# Nanobody variants against a folate-pathway diphosphokinase

The surface covered by the binder consisted of loops and an adjoining helix, and presented a mixture of aliphatic side chains, charged groups and exposed backbone. It belonged to 2-amino-4-hydroxy-6-hydroxymethyldihydropteridine diphosphokinase from Actinomycetes. The binder was a nanobody (VHH) of 120 residues.

Target sequence: MTPLPGGRLVPPTRNTQAKLDRLARDEVRANETPQHSVAAILALGANLGNRAETLDAAVRDLSDVPGILEVTLSPVVDSVAVKLDGPDPDAPGYLNAVARVRTTLSPRDLLAAGAEIERAHGRERLERWGDRTLDIDIITYGDLEIETPTLTIPHPRAVERDFVLGPWWALDPDAILPGVGPVAELLRALQTTPIETERP

Starting nanobody: EVQLLESGGGEVQPGGSLRLSCAASGFTVSDFVMSWYRQAPGKQREWVSTILPTGGTVYAESVKGRFTISRDNAKNTLYLQMSSLRAEDTAVYYCARRPGSDSSSSYLSWGQGTLVTVKP

A model of the two together, with the target as the first chain:
Amino acid sequence: MTPLPGGRLVPPTRNTQAKLDRLARDEVRANETPQHSVAAILALGANLGNRAETLDAAVRDLSDVPGILEVTLSPVVDSVAVKLDGPDPDAPGYLNAVARVRTTLSPRDLLAAGAEIERAHGRERLERWGDRTLDIDIITYGDLEIETPTLTIPHPRAVERDFVLGPWWALDPDAILPGVGPVAELLRALQTTPIETERP
Amino acid sequence: EVQLLESGGGEVQPGGSLRLSCAASGFTVSDFVMSWYRQAPGKQREWVSTILPTGGTVYAESVKGRFTISRDNAKNTLYLQMSSLRAEDTAVYYCARRPGSDSSSSYLSWGQGTLVTVKP
């Protein structure tokens, strides 16, 4: 949610300046080191192979980052098992979880820490047995709402992902996705629609 | 070019009803998460309701049971049906397209707003 709703009431060509002002403000906020620790939600995904070990290692790596003070992992879910209404044994599988972290890192520094951990795990998995991928995405950073070309918080697709919302709800039944709504309600709304073919 | 144009605001007595419309162009409404927000004078902007591409809907507790979000895909228009209106519902109401995954749609887009006034 942007901070200038009235500023976007101008014609679309004049909206370019409002967008540039919002971008500049969000870039400042993305790099701002907080005065007190902030709770952030990270989505973790590990692809085929020893996926549970990869998630456990990622949690240990996060815990070792200077400026990450606490890491709490949600229950782990298997995204293939959640979608087993039509079996596809060849479909790629993920183990998914969210981690709640308490951090003094800016949003951008948290993103960089996650990216470094991804690279370390991607390289090791490729060398041992082919492509094994760890994904770390920032879902929330406190109640921050920012949009920049390289970082959008809250994560723009979290609202549609039961493999993020489910584990997050299990970790915190009162969780709120800023600017969108309660995680419990969003998860319920996803579960009340037909899978995959609800639209032509 | 993405545009969102709200309409349907106005003055209403407590307990009354209004339907807000948000005509969209430059994108397909059903491909995006769409939301309504409101901002009362001197207050922070507040989330009201969201509709997902799947059609699922979510509401803020303060409006649940009184407001209904919907869309008409043929008209590419988002709606907010408001009933049992209260003085505290007085605000400028905005529709918004939340960011998508494509680079051309990675930004939040807002409409200009429409004023709803519930007389005391």

Residues were numbered sequentially along each chain, without an antibody numbering scheme. All structures and effects were obtained by computation, and none was measured experimentally. Each variant carried one substitution in the nanobody and was compared with the working design, meaning the best design up to that point.

## 1. V to K at position 33

In the starting nanobody, V33 of CDR1 rested against target V159. Substituting lysine left the nanobody a far weaker predicted binder, and valine was kept. The variant could not be placed reliably on the target. A long, charged side chain was probably ill suited to a close contact with a nonpolar valine.

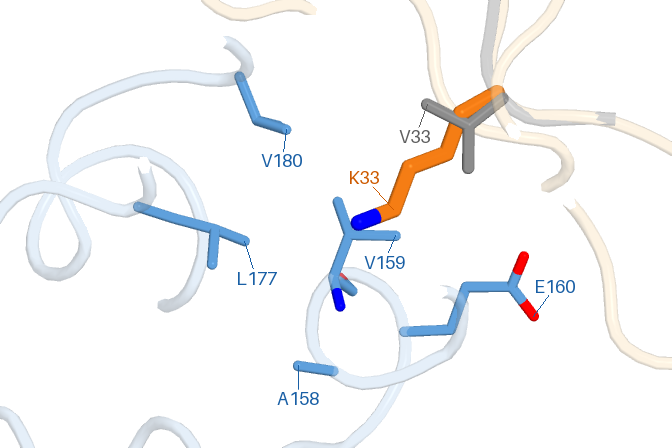
V to K at position 33, laid onto the earlier pose, with the old side chain in gray, the new one in orange and target A158, V159, E160, L177 and V180 in blue. In every panel, a dashed line is a polar contact in that particular model; the description keeps to bonds found in a majority of the models.

## 2. T to E at position 54

T54 of CDR2 lay against target T193. For glutamate at this position, the model indicated impaired binding, so the working design was unchanged. No dependable pose emerged to explain the loss, although a negative charge may have been unwelcome on a surface that already carried acidic residues.

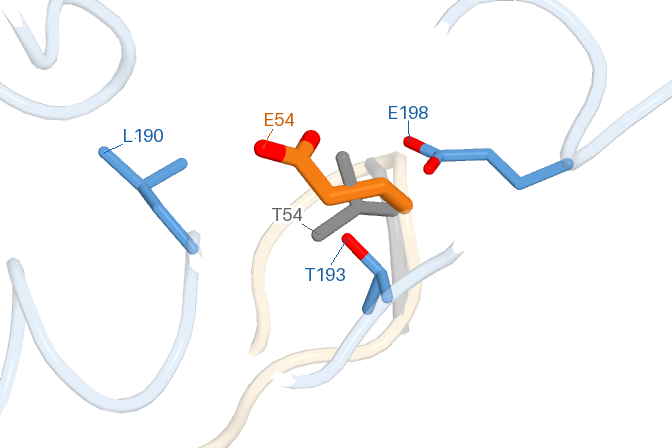
T to E at position 54, laid onto the earlier pose, with target L190, T193 and E198.

## 3. P to R at position 53

P53 of CDR2 only grazed target E160. Compared with the working design, the arginine variant was predicted to bind better, and it was carried forward. The pose shifted, and R53 formed a salt bridge and a backbone hydrogen bond with E160. Both plausibly contributed, since arginine supplies a positive charge and a backbone NH, neither of which proline has.

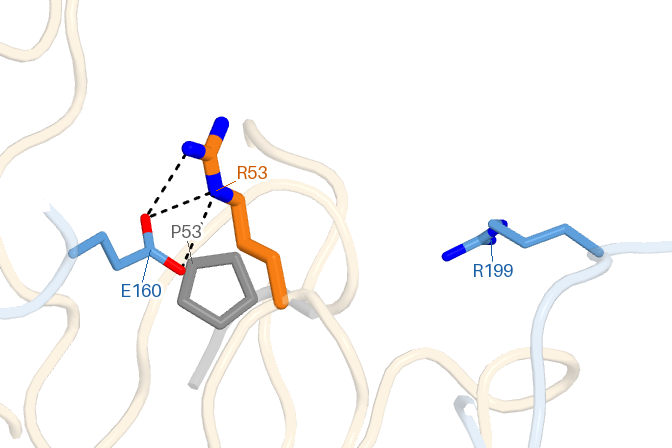
P to R at position 53, with target E160 and R199.

## 4. L to R at position 108

L108 of CDR3 engaged target E147 through a backbone hydrogen bond. Once arginine was introduced, the nanobody became a tighter predicted binder, and R108 joined R53 in the working design. The arginine kept the backbone bond, lay against E147 and formed salt bridges with target E145 and E147. Nanobody Y107 also gained contact with target T148 and P149. The improvement probably came from pairing a positive side chain with acids that leucine could not complement.

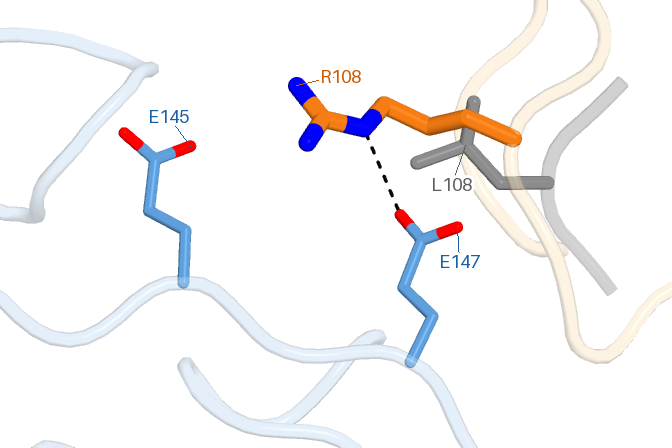
L to R at position 108, with target E145 and E147.

## 5. S to Y at position 101

S101 of CDR3 made only marginal contact with target R157. Tyrosine left the nanobody about as good a binder in the prediction, and serine was retained. In a shifted pose, the ring settled against target H155, P156 and R157. The contacts did not explain why this added packing brought no benefit.

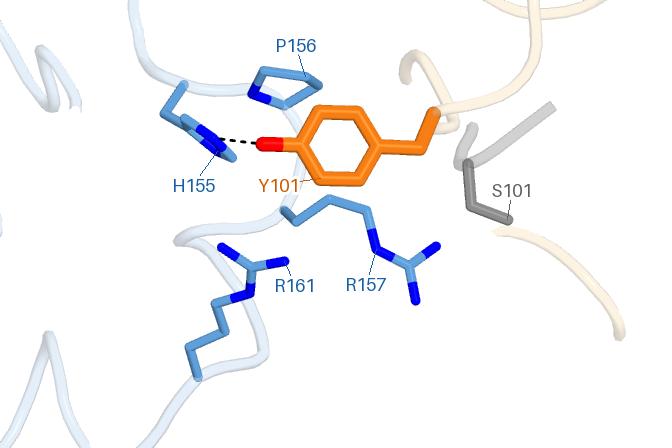
S to Y at position 101, with target H155, P156, R157 and R161.

## 6. L to Y at position 52

L52 of CDR2 sat against A189 and L190 of the target helix. The model reported severely impaired binding for tyrosine, which was not adopted. The variant had no well-defined position on the target. A rigid ring with a polar tip may have been unable to reproduce the fit of leucine against these aliphatic residues.

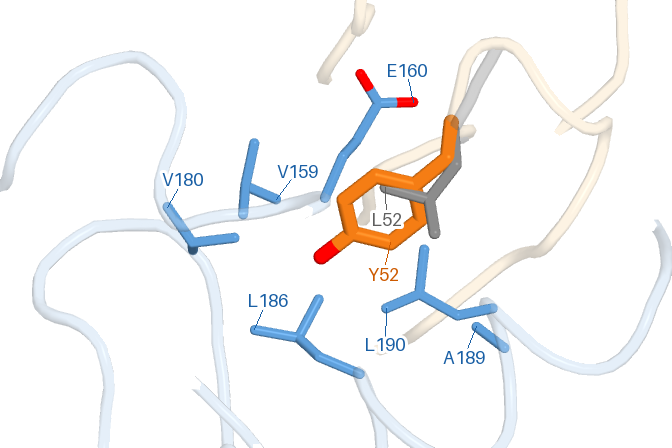
L to Y at position 52, laid onto the earlier pose, with target V159, E160, V180, L186, A189 and L190.

## 7. R to N at position 108

Nanobody R108 paired with target E145 and E147, and also met E147 through packing and a backbone hydrogen bond. Relative to the working design, the asparagine variant was computed to bind worse, so arginine stayed. Only the backbone bond survived at this position. The pose shifted, adding hydrogen bonds from nanobody T54 to the backbone of target A189 and from the backbone of nanobody S106 to target T152. These apparently did not compensate for the lost charge pairing.

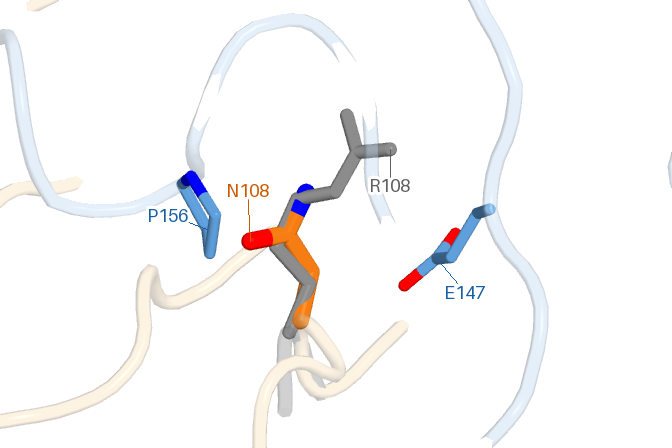
R to N at position 108, with the old binder laid onto the new pose beside target E147 and P156.

## 8. P to N at position 99

In the working design, P99 of CDR3 touched target P156. With asparagine in its place, the nanobody became a weaker modelled binder, and proline was kept. N99 contacted target R157 and V159 instead. Proline restricts backbone rotation, so the substitution may have loosened CDR3 as well as removing a nonpolar contact between rings.

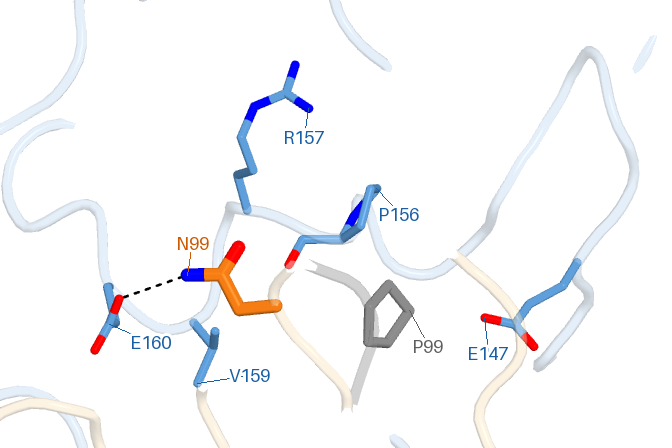
P to N at position 99, with target E147, P156, R157, V159 and E160.

## 9. Y to T at position 107

Y107 of CDR3 lay across target E147, T148 and P149. Threonine left predicted binding about the same and was not carried forward. T107 reached only E147, while nanobody S101 gained contact with target R157 and the backbone of nanobody S106 bonded to target T152. These gains may have offset the loss of the ring.

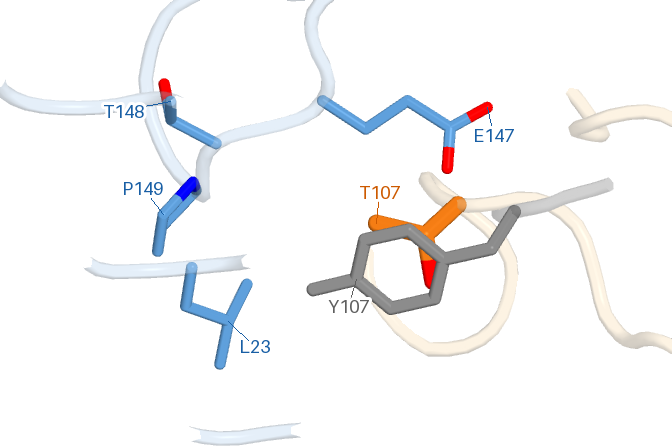
Y to T at position 107, with target L23, E147, T148 and P149.

## 10. L to N at position 52

Nanobody L52, in contact with target A189 and L190, was replaced by a polar residue of similar size. The calculation gave greatly impaired binding, and leucine remained. N52 formed a hydrogen bond to the backbone of A189 but lost the packing against the helix. This suggested that the position depended on a nonpolar fit that a hydrogen bond could not replace.

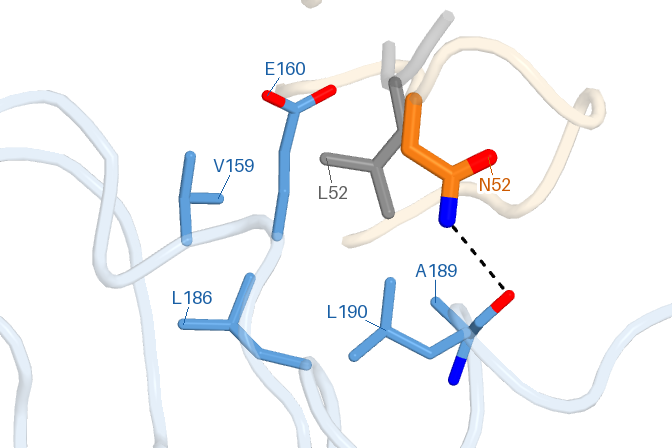
L to N at position 52, with target V159, E160, L186, A189 and L190.

## 11. T to N at position 54

By this stage, nanobody T54 rested against target I195. Against the working design, the asparagine variant was predicted to bind better, and N54 was carried forward with R53 and R108. It formed a hydrogen bond to the backbone of target A189, while nanobody Y107 lost contact with target P149. The neutral amide probably suited the site because it can donate a hydrogen bond to a backbone carbonyl, which the charged glutamate tried earlier could not.

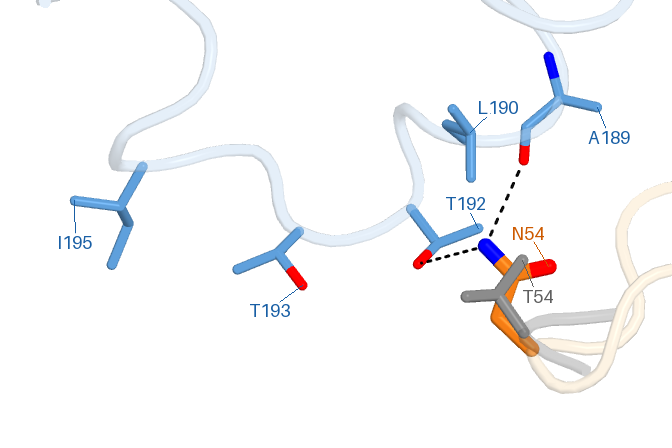
T to N at position 54, with target A189, L190, T192, T193 and I195.

## 12. L to H at position 52

L52 still adjoined target A189 and L190 in the updated nanobody. Once histidine was introduced, the expected binding became far weaker, and the substitution was discarded. No reliable arrangement of the complex was obtained. Like tyrosine, histidine is flat and partly polar, and presumably matched this aliphatic patch poorly.

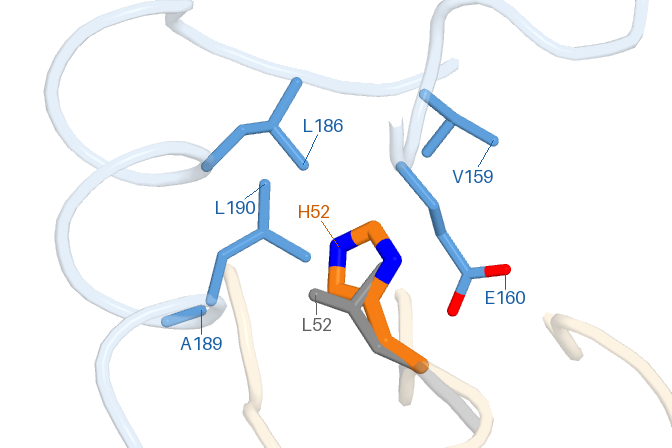
L to H at position 52, laid onto the earlier pose, with target V159, E160, L186, A189 and L190.

## 13. Y to L at position 107

Nanobody Y107 now contacted target E147 and T148. Leucine left the nanobody a weaker predicted binder, so tyrosine was retained. L107 touched only E147, and the pose shifted. Nanobody G100 and S106 gained hydrogen bonds to target R157 and T152, respectively, but nanobody W47 lost target P182, and nanobody T50 and R98 lost their contacts with target V180. Because threonine had been tolerated here in an earlier design, this wider rearrangement seemed a likelier cause than removal of the ring alone.

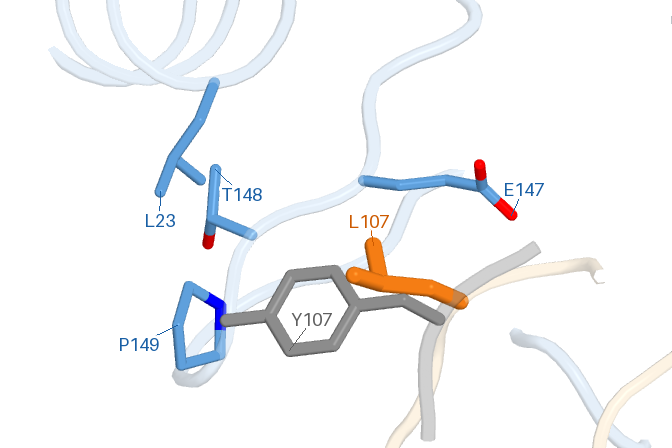
Y to L at position 107, with target L23, E147, T148 and P149.

## 14. L to A at position 52

Nanobody L52, which reached target A189 and L190, was shortened to alanine. The model returned strongly impaired binding, and the working design stood. A52 made no persistent contact with the target. In the shifted pose, nanobody R98 left target V180 and formed a salt bridge with target E145. Nonpolar character alone appeared insufficient without the reach of leucine.

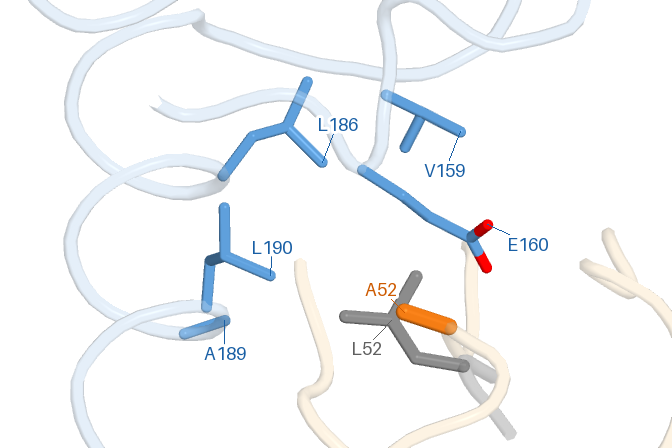
L to A at position 52, with target V159, E160, L186, A189 and L190.

## 15. R to L at position 53

Nanobody R53 held target E160 through a salt bridge, a backbone hydrogen bond and packing. Compared with the working design, the leucine variant was predicted to bind far worse, and arginine was kept. L53 preserved only the packing. The pose shifted, bringing nanobody L52 against target L186 and nanobody W110 against target R22. Together with the result for proline, this pointed to the polar interactions with E160 as the main contribution of arginine.

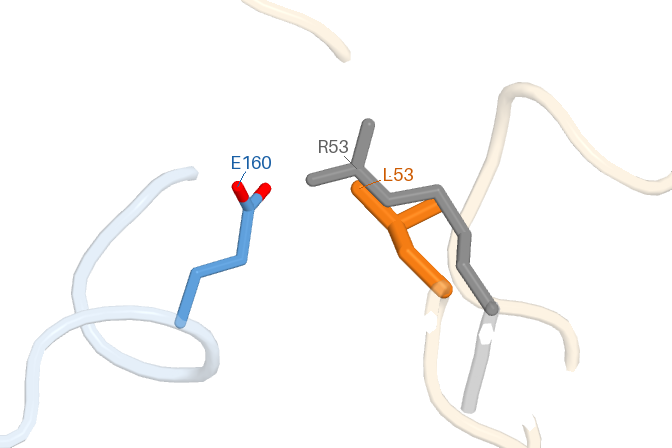
R to L at position 53, with target E160.

## The final design and the preferences of the target

The best design combined P to R at position 53, T to N at position 54 and L to R at position 108. It was predicted to bind far better than the starting nanobody, and its interface was modelled with confidence.

Final nanobody: EVQLLESGGGEVQPGGSLRLSCAASGFTVSDFVMSWYRQAPGKQREWVSTILRNGGTVYAESVKGRFTISRDNAKNTLYLQMSSLRAEDTAVYYCARRPGSDSSSSYRSWGQGTLVTVKP

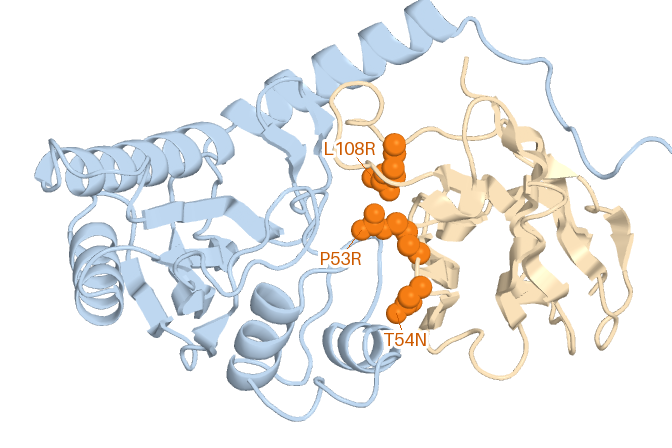
The final complex, with the target in pale blue, the nanobody in pale orange and the side chains that differ from the start as orange spheres.

Part of the interface was never varied, so its importance could only be inferred from contacts. Framework residues Y37, W47 and T50 engaged the target loop from G179 to P182, nanobody R98 touched target V180, and nanobody V58 lay against target E185 and L186.

Among the varied positions, the predictions favored arginine at 53 opposite target E160 and at 108 opposite target E145 and E147. They favored aliphatic side chains of suitable size at the nonpolar contacts, with valine at 33 against target V159 and leucine at 52 against target A189 and L190. A neutral amide was preferred at 54, and proline at 99. Position 107 accepted tyrosine or threonine, and tyrosine at 101 offered no advantage. The substitutions to avoid, on these predictions, were lysine at 33, glutamate at 54, asparagine at 99, leucine at 107, those removing the positive charge at 53 or 108, and aromatic, polar or much smaller residues at 52.